The target is an HTH arsR-type domain-containing protein from Bacteria candidate phyla, or possibly one domain of it.

Target sequence: MNNLQLHEQYLKVLASKKRLHILLYLRRNKLATVNELADAIDLKKQATSKHLRILRLAKIVKPNKKGLFVKYRLALPQEKMVRQVLSVIQ

Starting nanobody, numbered sequentially along the chain: QVKLQQSGGGLVQPGGSLRLSCAASESLNYDSIMGWYRQAPGNQRELVATISSFGFTMYADSVKGRFTISRDNAKNTVYLQMNNLEPGDTAVYYCNLDVMSESDDDYDYWGQGTQVTVSS

A model of the two together, with the target as the first chain:
């Protein structure tokens, strides 16, 4: 896979207002459940979970099992493209 | 309504290869995740591999390095290339399509299943 193709894939994942809201929320709050994210971005749990699955497949977020609930966090180390986009949109 | 038509599969000796195909009746250019799951007799259905509409993939640990999932947008088709097959890979394989909805409607589609049998 060439570098431009990988850049395109990341940019397409980030081309969603709801996914960007999830990432900004996680940057601020570190950890969140699906329900907390759903409330924050004004979506139902099912739609929010699907956005999180897309982000997880790209390794932008990771699940973190805390007792009975799965909480999500930004992946570390984070992809440079993702870090740059988030720094610009604040 | 999307329909998933599976093909491929069959009987193969250990170490052999098979390629499964799953053709969707509609374009797959929207936010979506397609995947392959498998179910052996007496077991629960388990994830094998997934691919997002953006090309990112994930594999079960038991198939990493042996299986490759890919997507052909022109043919609305997802493929599972299975190499170095083992008897433990014997199962019915199901294609799954999970489409993103802004309305929270759940569009979760399944193929009909394809038998894979690995035996000497």
């Amino acid at each position: 896979m060439n570098n431009l193709q990988l850049h395109e894939q990341y940019l397409k994942v980030l081309a969603s207002k709801k996914r960007l809201h999830i990432l900004l929320y996680l940057r601020r709050n570190k950890l969140a459940t699906v329900n907390e994210l759903a409330d924050a971005i004004d979506l139902k749990k099912q739609a929010t979970s699907k956005h999180l699955r897309i982000l997880r497949l790209a390794k932008i977020v990771k699940p973190n099992k805390k007792g009975l609930f799965v909480k999500y966090r930004l992946a570390l180390p984070q992809e440079k493209m993702v870090r740059q986009v988030l720094s610009v949109i604040q | 309504q999307v329909k998933l038509q599976q093909s491929g599969g069959g009987l193969v000796q250990p170490g052999g290869s098979l390629r499964l195909s799953c053709a969707a009746s509609e374009s797959l250019n929207y936010d979506s995740i397609m995947g392959w799951y498998r179910q052996a007799p007496g077991n629960q259905r388990e994830l094998v591999a997934t691919i997002s509409s953006f090309g990112f993939t994930m594999y079960a640990d038991s198939v990493k390095g042996r299986f490759t999932i890919s997507r052909d947008n022109a043919k609305n088709t997802v493929y599972l290339q299975m190499n170095n097959l083992e008897p433990g890979d014997t199962a019915v394989y199901y294609c799954n399509l999970d489409v993103m909805s802004e309305s929270d409607d759940d569009y979760d589609y399944w193929g009909q299943g394809t038998q894979v049998t690995v035996s000497s």

All structures here are computed, and every effect on binding is inferred from those models rather than measured.

## Variant 1: F56I

Q: What happens when the starting nanobody takes the CDR2 mutation F56I?

A: F56I is expected to hurt. The binder's F56 lies against Q9, Y10, V13, L57 and A58, bridging two helical stretches of the target. Isoleucine keeps only L57 and A58, probably because it lacks the ring's reach. CDR3 gains hydrogen bonds to target S16, K18 and H51, but other contacts go, including the salt bridge from binder D98 to target R53. The starting design remains the parent.

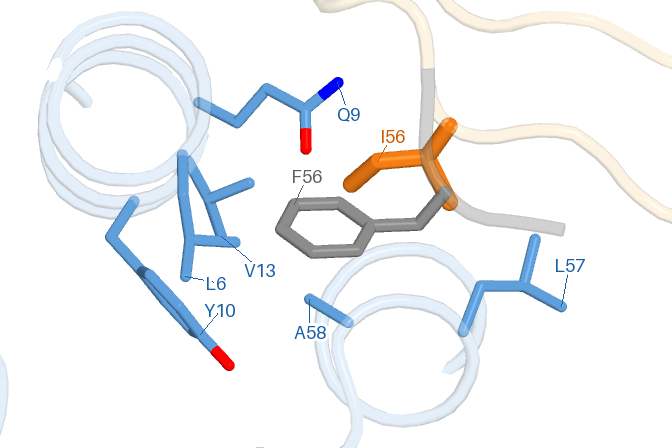
F56I beside target Q9, Y10, V13, L57 and A58, with the old side chain gray, the new one orange and target residues blue. In every panel, a dashed line is a polar contact in that particular model; the discussion ignores those that don't recur across predictions.

## Variant 2: F56T

Q: How does the same position respond to F56T?

A: It is predicted to be highly damaging, and the model finds no reliable way to dock the variant. Threonine is short and polar, so it presumably covers little of the greasy surface around target V13 and L57. F56 stays.

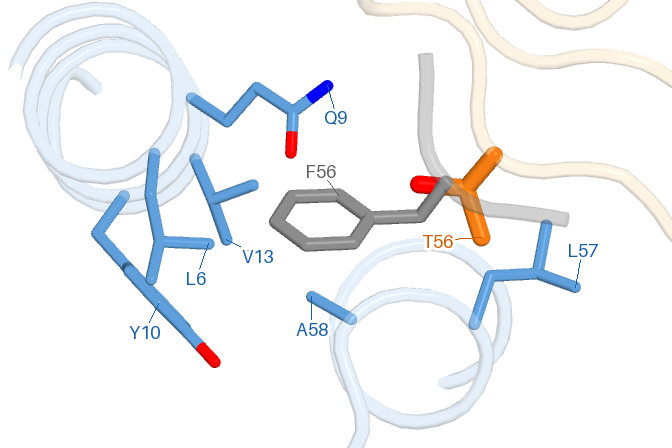
F56T with target Q9, Y10, V13, L57 and A58.

## Variant 3: M58E

Q: What does M58E do, a little further along CDR2?

A: The mutation is predicted to be beneficial. Binder M58 rests against target R56 and L57. Glutamate keeps the L57 contact and forms a salt bridge with R56, and this pairing of opposite charges is the likely source of the gain. The variant becomes the parent.

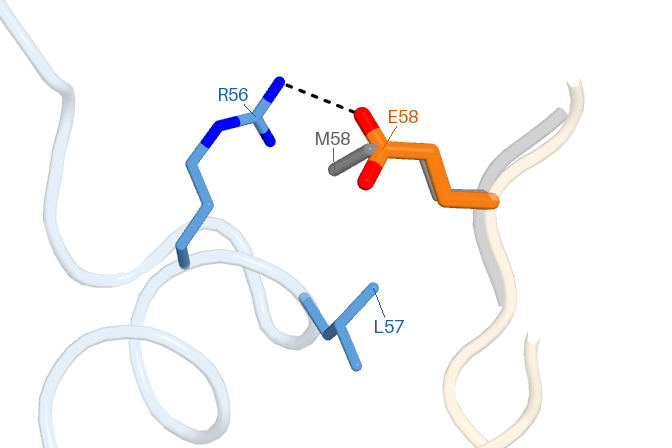
M58E next to target R56 and L57.

## Variant 4: F54Y/Y107D

Q: How does the new parent fare with F54Y/Y107D, in CDR2 and CDR3?

A: This pair is expected to help. Like the phenylalanine before it, binder Y54 lies against target K12, V13 and I54 and makes a backbone hydrogen bond to Q9. Binder position 107 only grazes target K50, before and after. Elsewhere, binder D31 gains contact with target I54, while binder D106 loses its salt bridge to K50.

The added hydroxyl and negative charge could each suit this basic surface, but their effects cannot be separated. Both are carried forward.

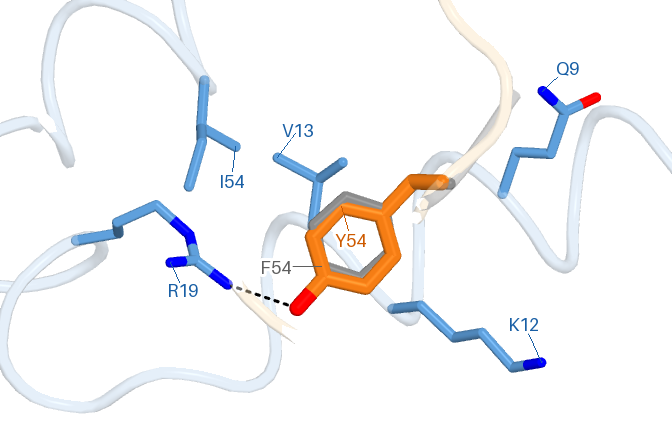
F54Y among target Q9, K12, V13, R19 and I54.

## Variant 5: I33V/V99T/M100I

Q: What comes of I33V in CDR1 together with V99T/M100I in CDR3?

A: By the model, this variant is more likely to bind. Binder V33 still touches target R53 and L57, T99 retains the backbone hydrogen bond to K50, and I100 still meets K50 and H51. Positions 33 and 100 both give up contact with target I54, so the contacts offer no clear reason for the gain. All three mutations pass into the parent.

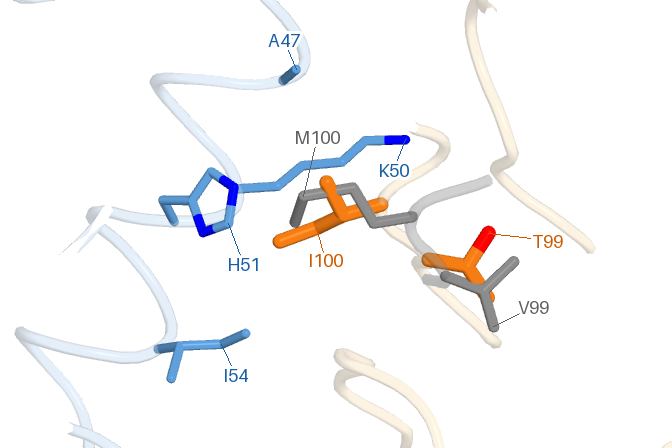
V99T and M100I near target A47, K50, H51 and I54.

## Variant 6: D31Y/D98Y/D105Q

Q: What if three binder aspartates change at once, in D31Y/D98Y/D105Q?

A: The set is predicted to be strongly deleterious, leaving no trustworthy model of the complex. In the parent, CDR1's D31 forms a salt bridge with target R19, CDR3's D98 pairs with K50 and R53, and D105 has no lasting contact. Neutral side chains cannot make those bridges, which plausibly explains the result, though crowding by the tyrosines could contribute. The parent is kept.

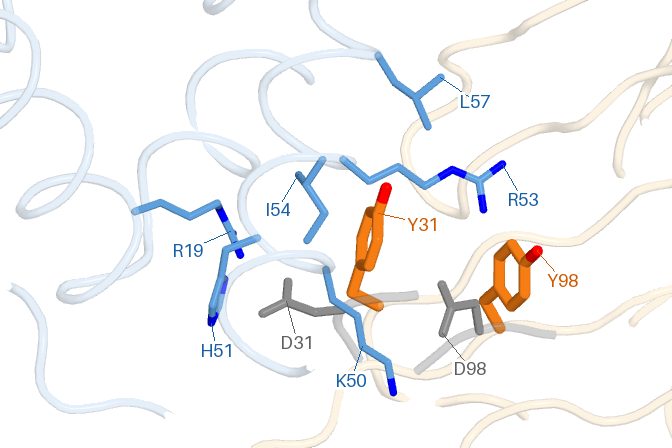
D31Y and D98Y with target R19, K50, H51, R53, I54 and L57.

## Variant 7: Y54R/F56V

Q: How does CDR2 respond to Y54R/F56V?

A: The variant is far less likely to bind, according to the model, and has no dependable docked position. In the parent, binder Y54 also hydrogen-bonds to target R19, so arginine would bring a positive charge toward another. Valine at 56 removes the ring, as the unfavorable F56I and F56T did. Either mutation could be responsible, and neither is kept.

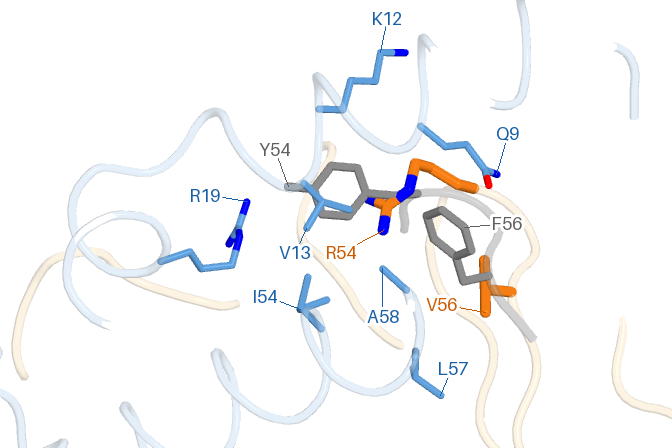
Y54R and F56V with target Q9, K12, V13, R19, I54, L57 and A58.

## Variant 8: Y54I

Q: What is the effect of Y54I alone?

A: It is expected to hurt badly. The binder's new isoleucine keeps the backbone hydrogen bond to target Q9 and lies against Q9, K12 and V13, but no longer reaches R19 or the target's own I54. Those losses need not be the cause, since a side chain that branches next to the backbone may simply fit this spot poorly. Y54 stays.

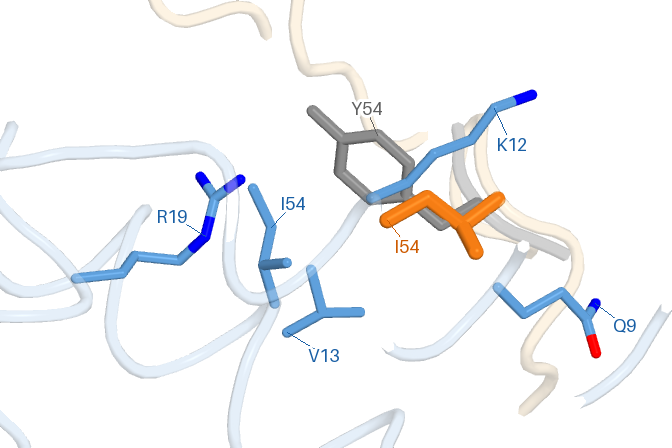
Y54I beside target Q9, K12, V13, R19 and I54.

## Variant 9: T50L/Y54R/D106P

Q: Where does T50L/Y54R/D106P, spanning CDR2 and CDR3, leave the design?

A: This combination is predicted to be very damaging. Binder L50 settles against target R53 and L57, which threonine only brushed, while P106 loses a faint contact with K50. Binder R54 still touches target K12 and V13, but loses I54 and trades the hydrogen bond with R19 for a close approach of like charges. Repulsion is a reasonable suspect, though the other mutations may share the blame. The parent stands.

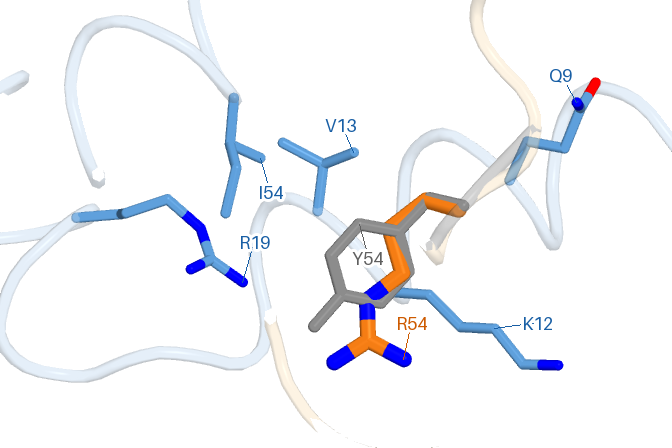
Y54R with target Q9, K12, V13, R19 and I54.

## Variant 10: D31Y/D104S

Q: What follows from D31Y in CDR1 paired with D104S in CDR3?

A: The model makes binding much less likely and cannot place the nanobody with confidence. In the parent, binder D104 hardly reaches target K44, whereas D31 pairs with R19 and touches I54. D31Y, shared with variant 6, is thus the likelier cause, although it is not tested alone. Both aspartates stay.

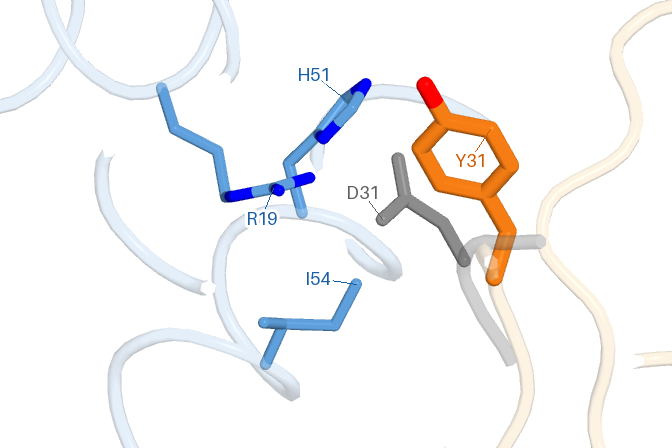
D31Y near target R19, H51 and I54.

## Variant 11: I100G

Q: What happens when I100G removes a CDR3 side chain altogether?

A: The mutation is predicted to be neutral. Binder I100 lies against target K50 and H51, and glycine leaves only a glancing contact with K50. That packing apparently adds little, perhaps because these polar target residues offer little hydrophobic surface to bury. With no clear gain, the parent keeps I100.

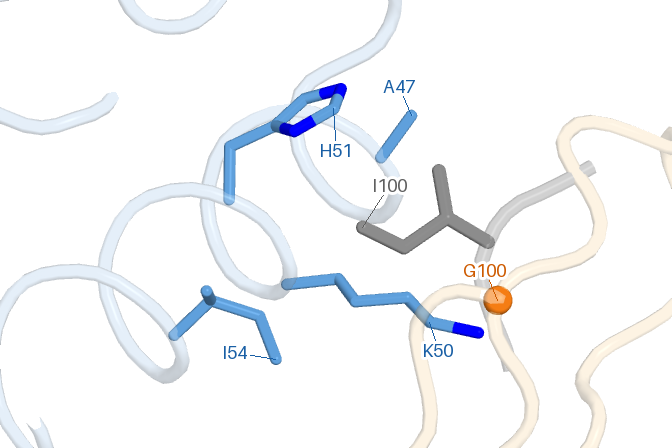
I100G with target A47, K50, H51 and I54.

## Variant 12: D107Y/D108L

Q: How does D107Y/D108L play out near the end of CDR3?

A: The pair is predicted to be tolerated, with no real change. In the parent, binder D107 skims target K50 and D108 makes no persistent contact. The restored Y107 forms a backbone hydrogen bond to K50, and L108 just brushes it. These positions seem peripheral, so not every acidic residue is needed. The parent is unchanged.

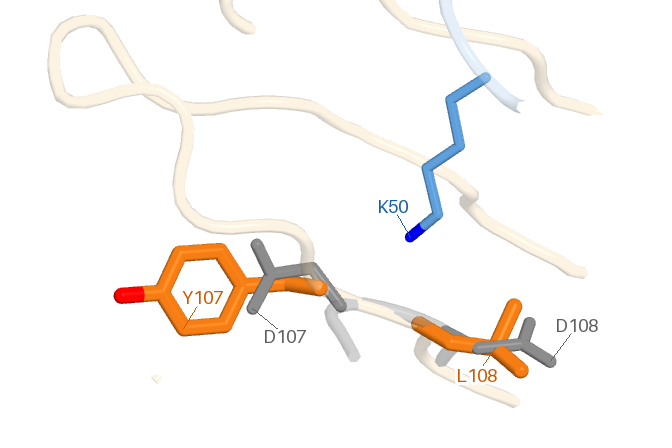
D107Y and D108L beside target K50.

## Variant 13: F56Y

Q: What does adding a hydroxyl through F56Y do in CDR2?

A: F56Y is predicted to be severely deleterious. Tyrosine still meets target Q9, V13, L57 and A58, but loses Y10. The hydroxyl may lack room or a polar partner in this largely nonpolar site. Together with the smaller replacements, this suggests a close fit to phenylalanine, which is retained.

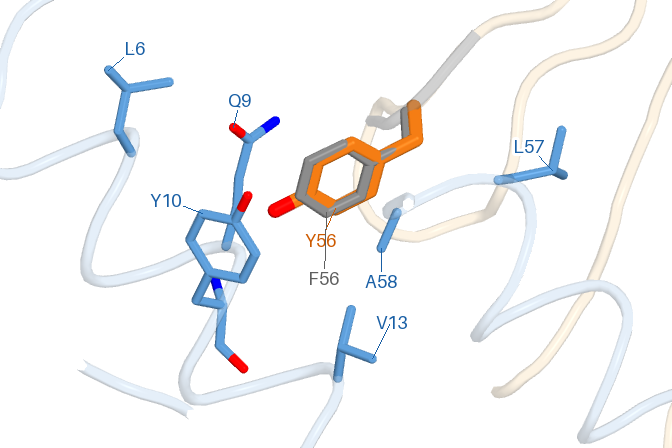
F56Y among target L6, Q9, Y10, V13, L57 and A58.

## Variant 14: S52G/T99E

Q: What is the result of S52G in CDR2 combined with T99E in CDR3?

A: These mutations are expected to hurt considerably. Binder position 52 still grazes target L57, position 99 keeps its backbone hydrogen bond to K50, and I100 even gains contact with target I54. The contacts do not account for the drop. The glutamate finds no salt bridge, a reminder that negative charge needs the right placement. Neither mutation is kept.

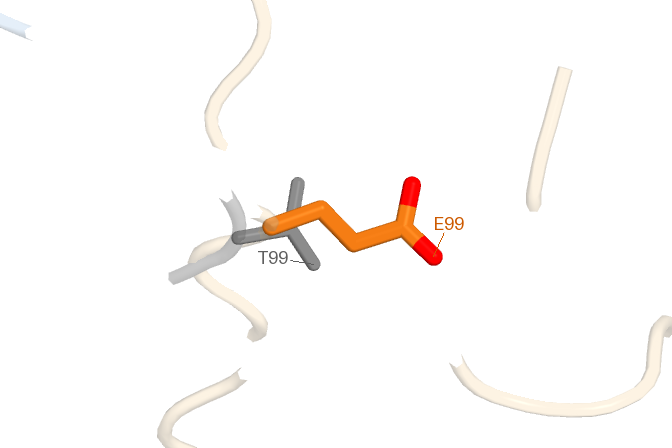
T99E, with no target residue near enough to be drawn.

## Variant 15: G55I/I100P

Q: How do the loops take G55I in CDR2 and I100P in CDR3?

A: The variant is much less likely to bind, by the model. Binder I55 touches target M1 and Q9, where glycine scarcely reached Q9, and P100 meets K50, H51 and I54. Binder Y30, S53 and S101 gain contacts too, but Y54 comes away from target K12, V13 and I54. Replacing glycine and introducing proline both restrict the backbone, so either could shift a loop unfavorably. The parent carries on.

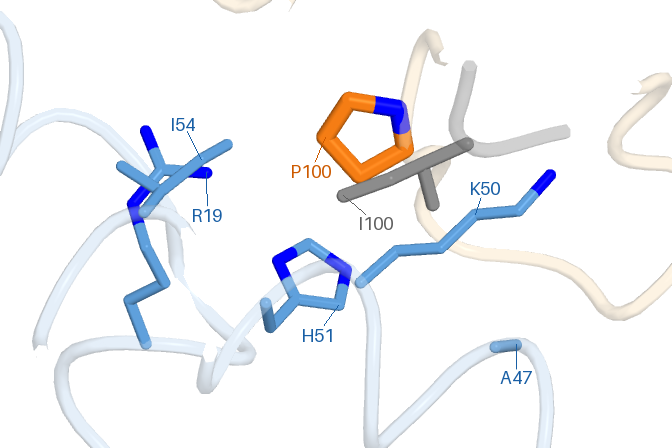
I100P with target R19, A47, K50, H51 and I54.

## Variant 16: D31S/F56D/T99D

Q: What about D31S/F56D/T99D, with one mutation in each CDR?

A: The trio is predicted to be highly damaging, and no credible complex emerges. Binder S31 cannot form the salt bridge with target R19, and D56 would put a charge where phenylalanine covers V13 and L57. Position 99 binds target K50 through its backbone in the parent, so an acid there has no obvious role. The separate effects are unknown, and all three are dropped.

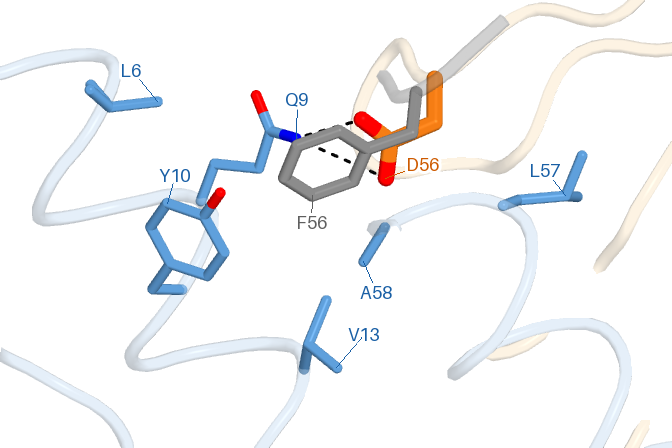
F56D beside target Q9, Y10, V13, L57 and A58.

## Variant 17: Y54A

Q: What does trimming the CDR2 tyrosine with Y54A do?

A: Y54A is predicted to make little difference. Alanine touches only target Q9, giving up the packing on K12, V13 and I54 and the hydrogen bonds to Q9 and R19. Those contacts therefore look dispensable, and their loss is unlikely to explain variants 8 or 15 by itself. An ill-fitting side chain here seems to cost more than a small one. The parent retains Y54.

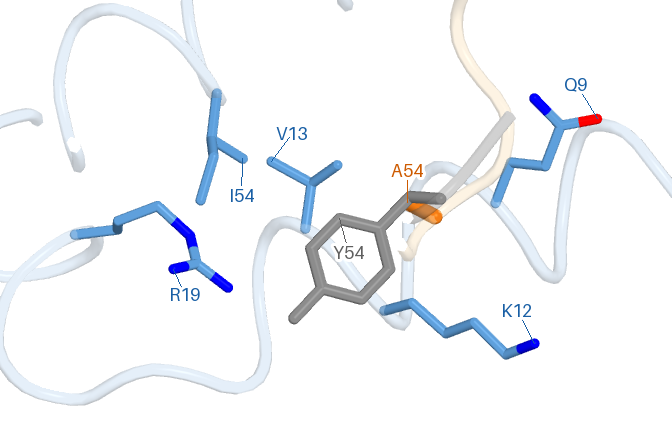
Y54A with target Q9, K12, V13, R19 and I54.

## Variant 18: V33Y/D98Q/I100W

Q: How does the design fare with V33Y in CDR1 and D98Q/I100W in CDR3?

A: The set is expected to hurt a great deal. Binder Y33 now meets target K50, R53 and I54 but leaves L57, and W100 keeps K50 and H51. Q98 only brushes K50 and R53, without the salt bridges. Target R53 also loses its hydrogen bond to binder Y37 and gains one to T50. Lost charge pairing and added bulk are both plausible causes, and the variant is set aside.

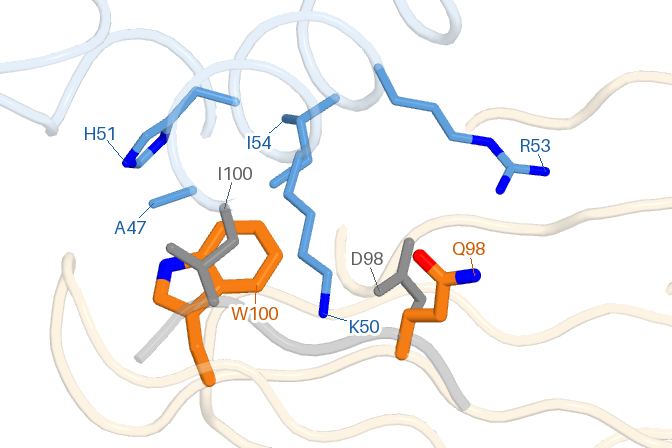
D98Q and I100W near target A47, K50, H51, R53 and I54.

## What the predictions favor

The best design is variant 5, which carries I33V/F54Y/M58E/V99T/M100I/Y107D. It has a confidently modelled interface and is predicted to be far more likely to bind than the start.

Final sequence: QVKLQQSGGGLVQPGGSLRLSCAASESLNYDSVMGWYRQAPGNQRELVATISSYGFTEYADSVKGRFTISRDNAKNTVYLQMNNLEPGDTAVYYCNLDTISESDDDDDYWGQGTQVTVSS

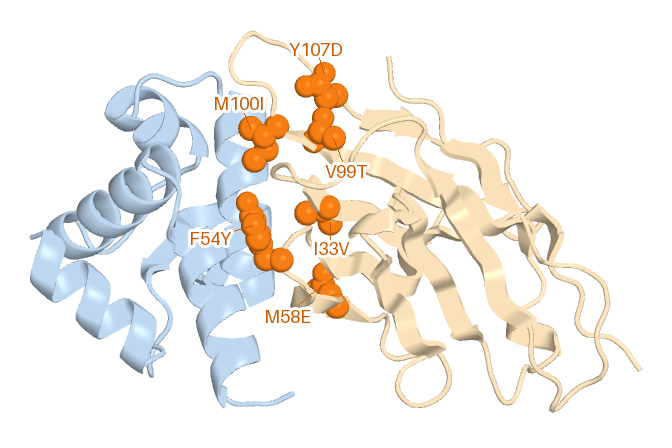
The final complex, with the target pale blue, the binder pale orange and side chains that differ from the start as orange spheres.

The predictions favor a hydrophobic anchor accompanied by well-placed acids. The anchor is binder F56, against target Q9, Y10, V13, L57 and A58, where smaller residues and even tyrosine fare worse. Among the acids, E58 opposite target R56 has the most direct support. D31 opposite R19 and D98 opposite K50 and R53 also appear important, though they are only changed in combinations.

Around these, the models favor compact V33 against target R53 and L57, framework Y37 hydrogen-bonded to R53, and the backbone of T99 bonded to K50. Binder position 54 accepts an aromatic ring or alanine, and positions 100, 107 and 108 allow some latitude.

The changes to avoid, by these predictions, are replacing F56, putting isoleucine at binder position 54 or a positive charge near target R19, and removing acids that pair with the target's basic residues. Extra contacts or extra negative charge alone do not make for better predicted binding.